# Side-chain substitutions in an antibody Fv against a fungal GST domain

The target is the C-terminal domain of glutathione S-transferase AN1595 from Emericella nidulans. The site is a largely helical surface with adjoining loops, where charged, polar and aromatic side chains lie together. The structures and binding effects described here are plausible, but all are computed, not measured.

Target sequence: SSLDFVQIIRWISFTNTDVVTRMASWVRPLIGYTPYSKEEVLKAQQQTTQAIGVFEDSLRDRKYLVGDRLTLADIMCVSLVSFGFAQIFDKEWREAFPYFSGWYMMVMHLPIMKAVVEEVPFVEEGLPNAPP

Starting Fv: VH: QVQLQESGAEVMKPGASVKISCKATGYSLTDYWVEWMKQRPGGGLEYIGEILAKNGETYYNEKFKGKATFTADTSSNTAYMQLSSLTSEDSAVYYCAREKLVPNYWGQGTTLTVSS VL: DIELTQSPATLSVTPGDSVSLSCRASQSIDRSVHWYQQKSHEPPRLLIKYAKLLQSGIPSRFSGSGSGTDFTLSINSVETEDFGMYFCGQYDSLQTTFGGGTKLEIK

Numbering is sequential along each chain and follows no antibody convention. Antibody residues are labelled VH or VL, and unlabelled residues belong to the target. Each mutant is made from, and compared with, the working design, meaning the best design so far.

## VH Asn55Asp + VL Leu54Arg + VL Leu94Ile

VH Asn55 grazes Pro131, VL Leu54 has no steady target contact, and VL Leu94 rests against Lys38 and Glu39. This mutant is predicted to bind about as well as the working design, which is retained.

Each new residue behaves like its predecessor. The charges are probably too peripheral to matter, and isoleucine offers much the same nonpolar surface as leucine.

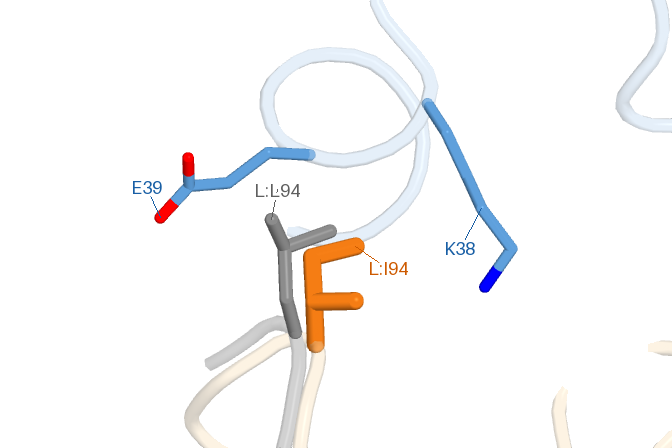
VL Leu94Ile beside Lys38 and Glu39, with the old side chain in gray, the new one in orange and target residues in blue. Dashes in these pictures mark polar contacts in a single prediction; the text counts only contacts that most of the models share.

## VH Lys54Trp + VL Asp92Asn

VH Lys54, in CDR-H2, hydrogen-bonds to the Pro131 backbone, while VL Asp92, in CDR-L3, only brushes Gln46. The pair produces far weaker predicted binding and is discarded.

No reliable pose emerges, so the new contacts are unknown. Replacing a flexible hydrogen-bond donor with a bulky ring is the likelier cause, though neither substitution is tested alone.

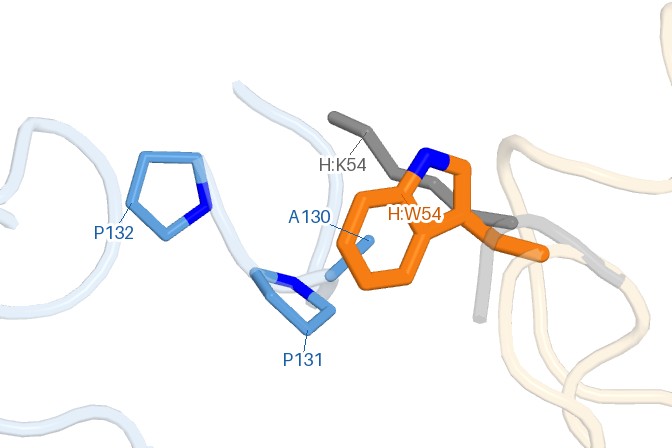
VH Lys54Trp near Ala130, Pro131 and Pro132.

## VH Trp33Gly + VL Leu94Phe

VH Trp33, in CDR-H1, lies against Lys38 and hydrogen-bonds to Tyr36 and the Asn129 backbone. VL Leu94 also touches Lys38, along with Glu39. Here the substitutions sharply lower computed binding, and the working design stands.

The complex cannot be modelled with confidence. Glycine removes the whole indole ring, and phenylalanine may crowd the same region, so either could contribute.

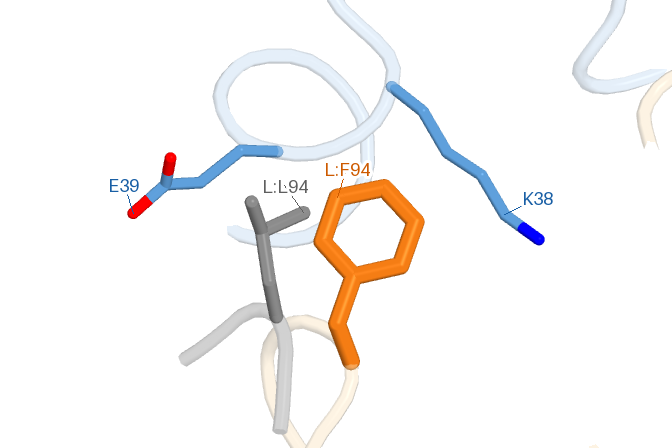
VL Leu94Phe beside Lys38 and Glu39.

## VH Tyr32Val + VH Trp33Glu + VL Tyr50Phe

VH Tyr32 contacts Pro128, VH Trp33 bridges Tyr36, Lys38 and Asn129, and VL Tyr50 covers Gln46 and Thr49. With these substitutions, affinity is expected to fall steeply, so none is kept.

Again there is no trustworthy pose. Glutamate might seem a good partner for Lys38, but it cannot supply the broad face or NH donor of an indole. The accompanying changes prevent a firm attribution.

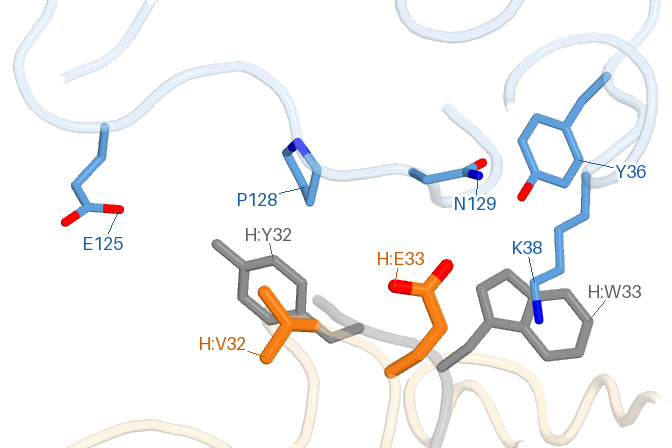
VH Trp33Glu and VH Tyr32Val near Tyr36, Lys38, Glu125, Pro128 and Asn129.

## VH Asp31Asn + VL Asp30Glu + VL Leu94Ile

VH Asp31 sits against Pro128, VL Asp30 skims Gln50, and VL Leu94 contacts Lys38 and Glu39. This mutant is a stronger predicted binder and becomes the working design.

VH Asn31 reaches Ala130 as well as Pro128, and VH Lys100 gains packing against Glu92. The new VL residues keep their predecessors' contacts. A neutral amide may suit this proline-rich loop better than a carboxylate, which is costly to strip of water, but its effect is not isolated.

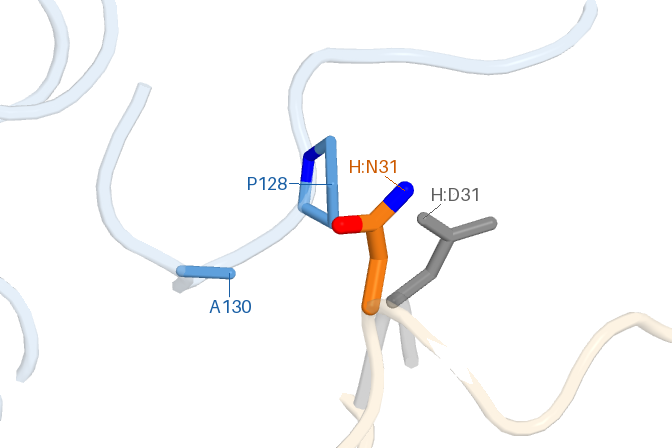
VH Asp31Asn beside Pro128 and Ala130.

## VL Leu53Thr + VL Asp92Val

VL Leu53, in CDR-L2, lies on Ala96 and Phe97, and VL Asp92 scarcely meets Gln46. The result is tighter modelled binding, and both substitutions are carried forward.

VL Thr53 hydrogen-bonds to the Ala96 backbone and packs against Ala96 and Pro98, while VL Val92 settles onto Gln46. VH Leu101 gains contact with Trp93 and VL Arg31 with Gly53, although VL Tyr50 and VL Tyr91 lose contacts with Gln46. The new hydroxyl and the closer nonpolar fit may both help.

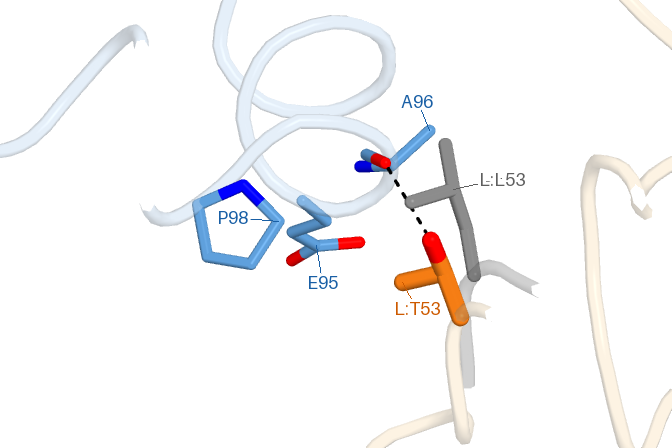
VL Leu53Thr near Glu95, Ala96 and Pro98, with the earlier binder superimposed on the new pose.

## VH Asn31Asp + VH Asn104Asp

VH Asn31 touches Pro128 and Ala130. VH Asn104, in CDR-H3, rests against Glu92 and hydrogen-bonds to it. Here the pair lowers predicted binding, so both asparagines stay.

VH Asp31 loses Ala130, and VH Asp104 places a negative charge close to Glu92. VL Arg31 also loses its hydrogen bond to Gly53. Repulsion plausibly contributes, and a new salt bridge from VL Lys49 to Glu95 does not compensate.

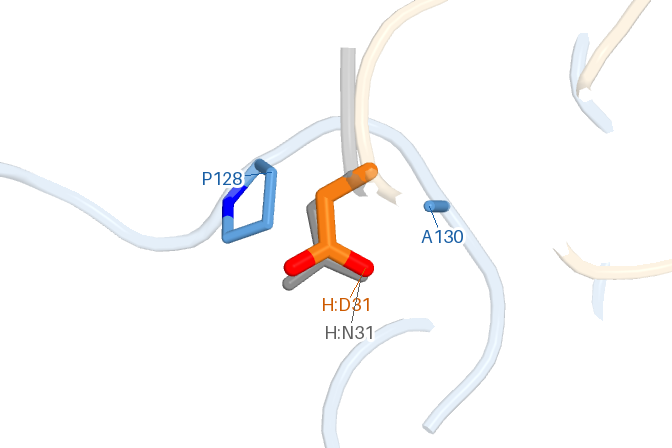
VH Asn31Asp beside Pro128 and Ala130.

## VH Asn55Lys + VL Arg31Ala

VH Asn55 lies at the edge of Pro131. VL Arg31, in CDR-L1, packs against Gly53, hydrogen-bonds to its backbone and forms a salt bridge with Asp57, despite the nearby positive Arg60. Affinity is expected to decrease with this pair, which is set aside.

VH Lys55 now rests on Pro131, but VL Ala31 reaches only Gln50. VH contacts with Tyr36, Lys38 and Trp93 also drop away. Losing the long, charged arginine is a reasonable explanation.

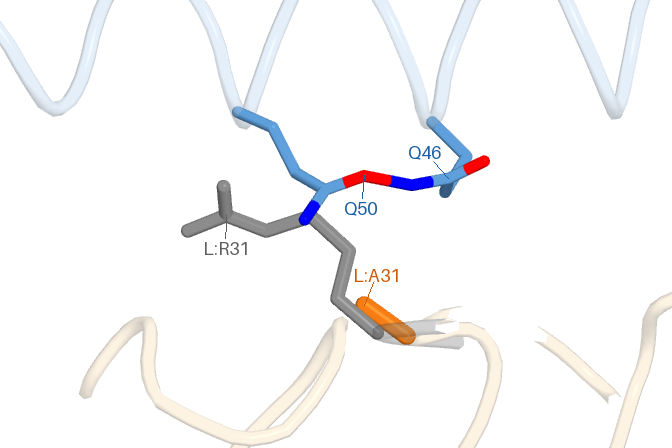
VL Arg31Ala near Gln46 and Gln50, with the earlier binder superimposed on the new pose.

## VH Leu101Pro + VL Arg31Trp

VH Leu101, in CDR-H3, contacts Trp26 and Trp93, while VL Arg31 engages Gly53 and Asp57. This mutant is modelled as a weaker binder, leaving the working design unchanged.

VH Pro101 meets Gln45 instead of the tryptophans, and VL Trp31 lies on Gln50 with no salt bridge. Neighbouring VL contacts rearrange, including losses at Ala96. Proline probably lacks the necessary reach, and bulk seems a poor replacement for the arginine's charge.

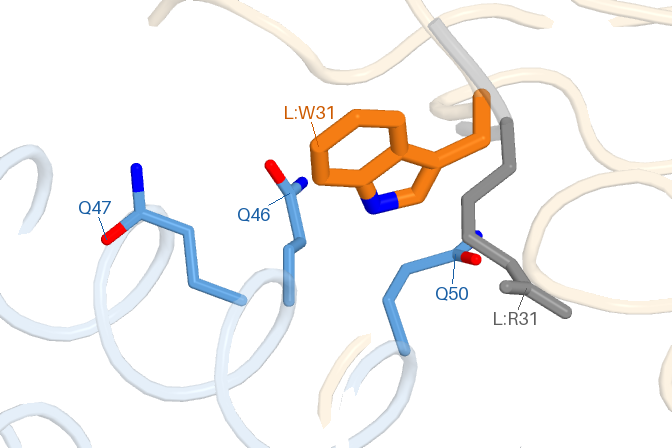
VL Arg31Trp near Gln46, Gln47 and Gln50, with the earlier binder superimposed on the new pose.

## VH Trp33Ala + VH Lys54Ser + VH Glu99Asp

VH Trp33 spans Tyr36, Lys38 and Asn129, VH Lys54 hydrogen-bonds to the backbone at Pro131 and Pro132, and VH Glu99 pairs with Lys38. Shortening all three produces much weaker computed binding, and the mutant is dropped.

VH Asp99 preserves the salt bridge, but VH Ala33 and VH Ser54 hardly reach the target, and VL Ile94 loses contact with Leu42. The loss therefore probably stems from the missing indole and backbone hydrogen bonds.

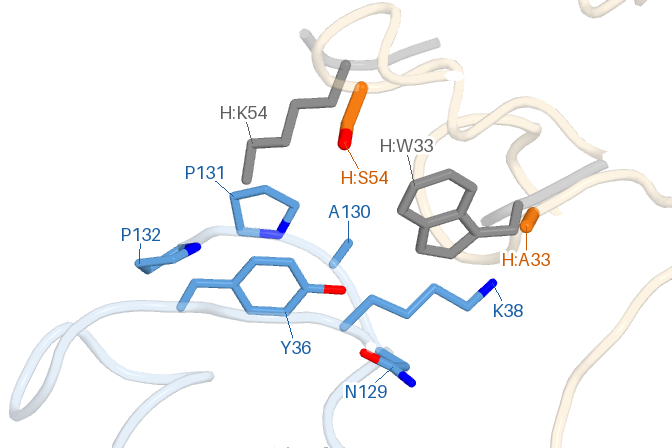
VH Trp33Ala and VH Lys54Ser near Tyr36, Lys38 and the stretch from Asn129 to Pro132.

## VH Tyr32Gln + VH Leu101Phe

VH Tyr32 hydrogen-bonds to Glu125 and rests on Pro128, and VH Leu101 touches Trp26 and Trp93. Here the substitutions raise predicted binding, giving a new working design.

VH Phe101 contacts Gln45 as well as both tryptophans. VH Gln32 only grazes Pro128, and VH Trp33 loses its hydrogen bond to Tyr36. Since those contacts diminish, the gain most plausibly comes from the larger ring filling an aromatic patch, although it is not tested alone.

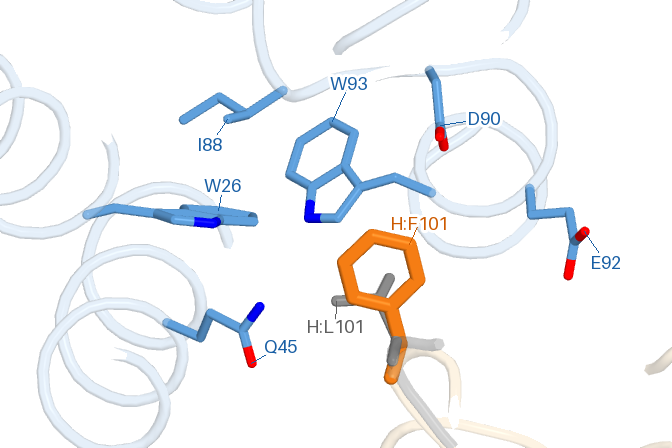
VH Leu101Phe among Trp26, Gln45, Ile88, Asp90, Glu92 and Trp93.

## VL Glu30Asp + VL Ser93Asn

VL Glu30 hydrogen-bonds to Gln46 and lies against Gln50, while VL Ser93 brushes Leu42. With these substitutions, affinity is expected to stay about level, so the working design remains.

VL Asp30 keeps the Gln50 contact without the hydrogen bond, and VL Asn93 is as peripheral as the serine. The lost bond is apparently worth little, perhaps because water can replace it.

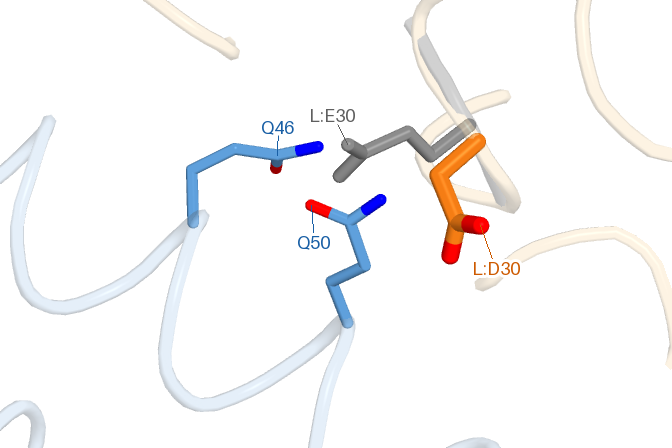
VL Glu30Asp beside Gln46 and Gln50.

## VH Asn55Asp + VL Glu30Asp

VH Asn55 skims Pro131, and VL Glu30 contacts Gln46 and Gln50. This mutant is essentially no different from the working design in predicted binding and is not adopted.

VH Asp55 remains marginal, and VL Asp30 again retains only Gln50. Each substitution has now appeared in different combinations without a clear effect, suggesting that both positions tolerate small changes.

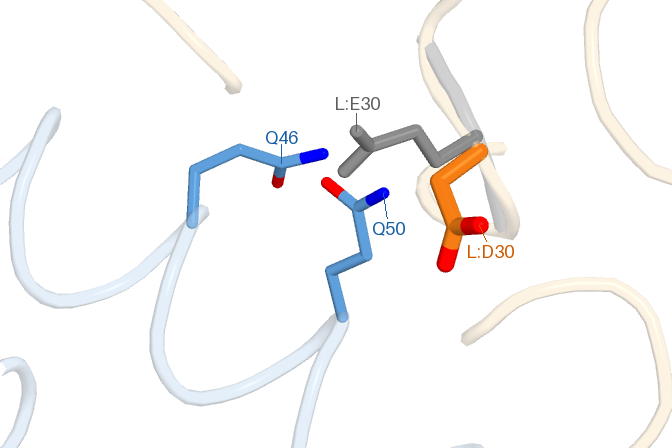
VL Glu30Asp near Gln46 and Gln50.

## VH Phe101Arg + VL Thr53Ile

VH Phe101 sits among Trp26, Gln45 and Trp93, and VL Thr53 contacts Ala96 and hydrogen-bonds to its backbone. The pair produces far weaker modelled binding and is rejected.

VH Arg101 keeps Trp26 and Gln45, adding a salt bridge to Asp90 and hydrogen bonds to Gln45 and the Ile88 backbone. However, it leaves Trp93, and the salt bridges from VH Arg98 to Glu92 and VH Lys100 to Asp90 disappear. VL Ile53 touches Ala96 and Phe97 but has no hydroxyl to offer. The arginine may simply compete with its neighbours, showing why new polar contacts need not be a net gain.

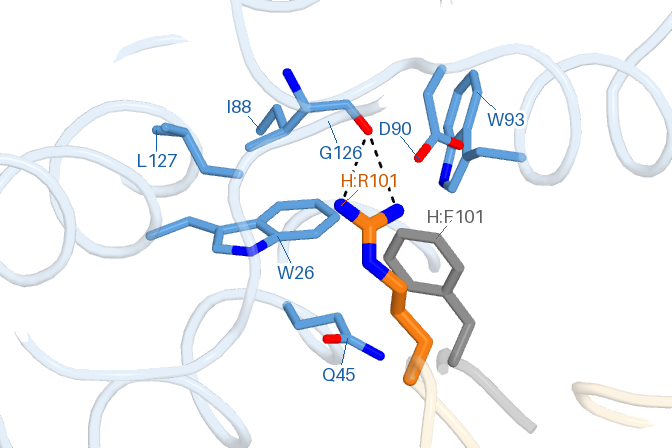
VH Phe101Arg among Trp26, Gln45, Ile88, Asp90, Trp93, Gly126 and Leu127.

## VH Arg98Tyr + VL Thr53Ile + VL Val92Ile

VH Arg98 forms a salt bridge with Glu92, VL Thr53 bonds to the Ala96 backbone, and VL Val92 rests on Gln46. Here the substitutions greatly lower predicted binding, and none is retained.

VH Tyr98 makes no lasting contact, and VL Ile53 again exchanges a hydrogen bond for contact with Phe97. VL Ile92 still touches Gln46, but VL Ile29 and VL Ser32 lose their hydrogen bonds to it. These polar losses probably act together.

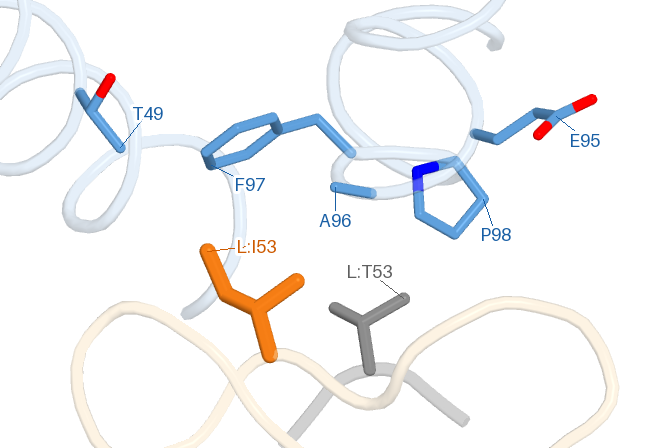
VL Thr53Ile near Thr49, Glu95, Ala96, Phe97 and Pro98.

## VH Tyr105Phe + VL Arg31Asn

VH Tyr105 has no steady target contact, whereas VL Arg31 lies along Thr49 and Gly53 and pairs with Asp57. Affinity is expected to drop markedly with these substitutions, so the working design is kept.

VH Phe105 likewise makes no steady contact, and VL Asn31 only brushes Gln46 and Gln50. Adjacent CDR-L1 contacts are lost, and VH Phe101 trades Trp93 for Leu42 and Asn129. As with alanine and tryptophan, the missing link to Asp57 is the likely problem.

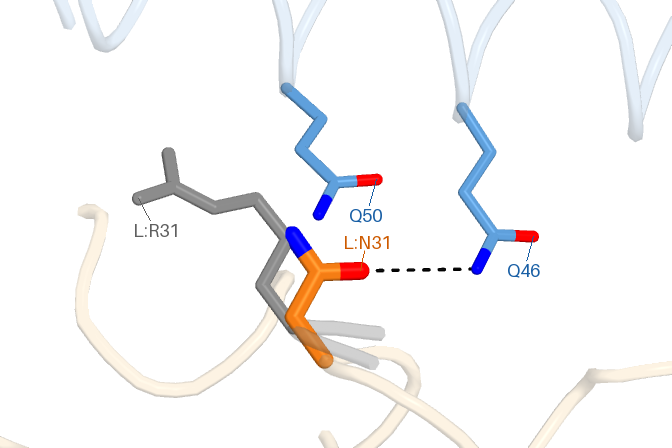
VL Arg31Asn near Gln46 and Gln50, with the earlier binder superimposed on the new pose.

## VH Lys54Tyr + VL Tyr50Ile

VH Lys54 hydrogen-bonds to the Pro131 backbone, and VL Tyr50 spans Thr49, Ala96 and Phe97. This mutant is a much weaker predicted binder and is discarded.

VH Tyr54 rests on Pro131 and bonds to the Pro132 backbone, but VH Leu52 loses Pro131. VL Ile50 retains only Thr49, and VL Ile29 loses its bond to Gln46. Isoleucine seems too short to span this surface, and the new VH tyrosine may disturb its neighbour.

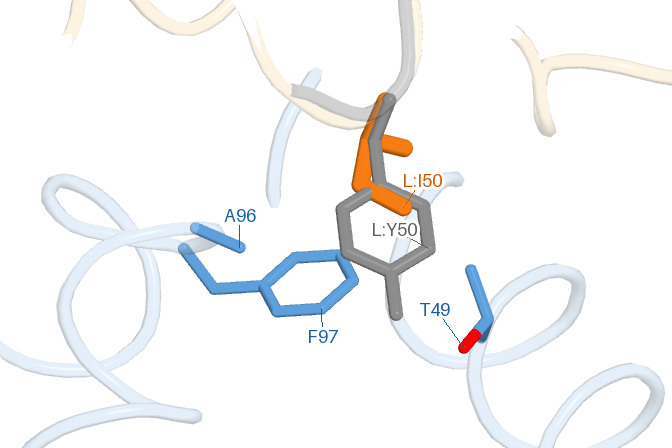
VL Tyr50Ile near Thr49, Ala96 and Phe97.

## What the predictions favor

The best design combines VH Asp31Asn + Tyr32Gln + Leu101Phe with VL Asp30Glu + Leu53Thr + Asp92Val + Leu94Ile. It is predicted to bind far better than the starting Fv, with a confidently modelled interface.

Final Fv: VH: QVQLQESGAEVMKPGASVKISCKATGYSLTNQWVEWMKQRPGGGLEYIGEILAKNGETYYNEKFKGKATFTADTSSNTAYMQLSSLTSEDSAVYYCAREKFVPNYWGQGTTLTVSS VL: DIELTQSPATLSVTPGDSVSLSCRASQSIERSVHWYQQKSHEPPRLLIKYAKTLQSGIPSRFSGSGSGTDFTLSINSVETEDFGMYFCGQYVSIQTTFGGGTKLEIK

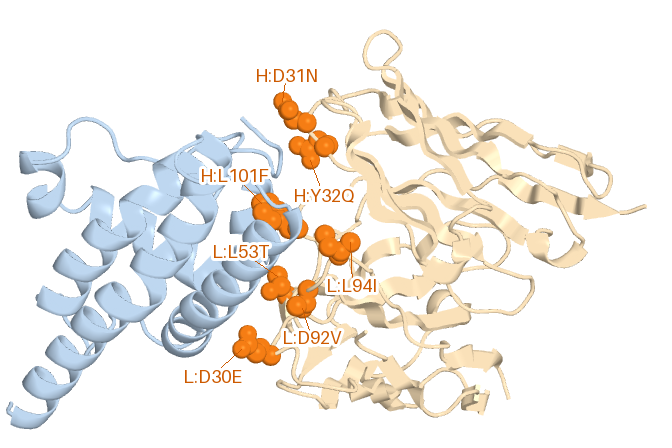
The final complex, with the target in pale blue, the Fv in pale orange and side chains that differ from the start as orange spheres.

Because the substitutions came in groups, individual preferences remain inferences. The predictions favor complementary charges: VH Glu50 and VH Glu99 at Lys38, VH Arg98 and VH Lys100 at the acidic patch around Asp90 and Glu92, and VL Arg31 and VL Lys52 at Asp57.

They also favor broad aromatic faces, with VH Trp33 against Lys38, VH Phe101 against Trp26 and Trp93, and VL Tyr50 across Thr49, Ala96 and Phe97. Target backbone is best met by hydrogen-bond donors, notably VH Lys54 at Pro131 and VL Thr53 at Ala96. Neutral VH Asn31 appears to suit the proline-rich loop, and compact, nonpolar VL Val92 suits Gln46. VH 55, VL 30 and VL 93 seem to tolerate conservative changes.

The predictions weigh against replacing VH Trp33, VH Lys54 or VL Arg31, removing the hydroxyl at VL 53, placing an acid beside Glu92, or putting proline or arginine at VH 101.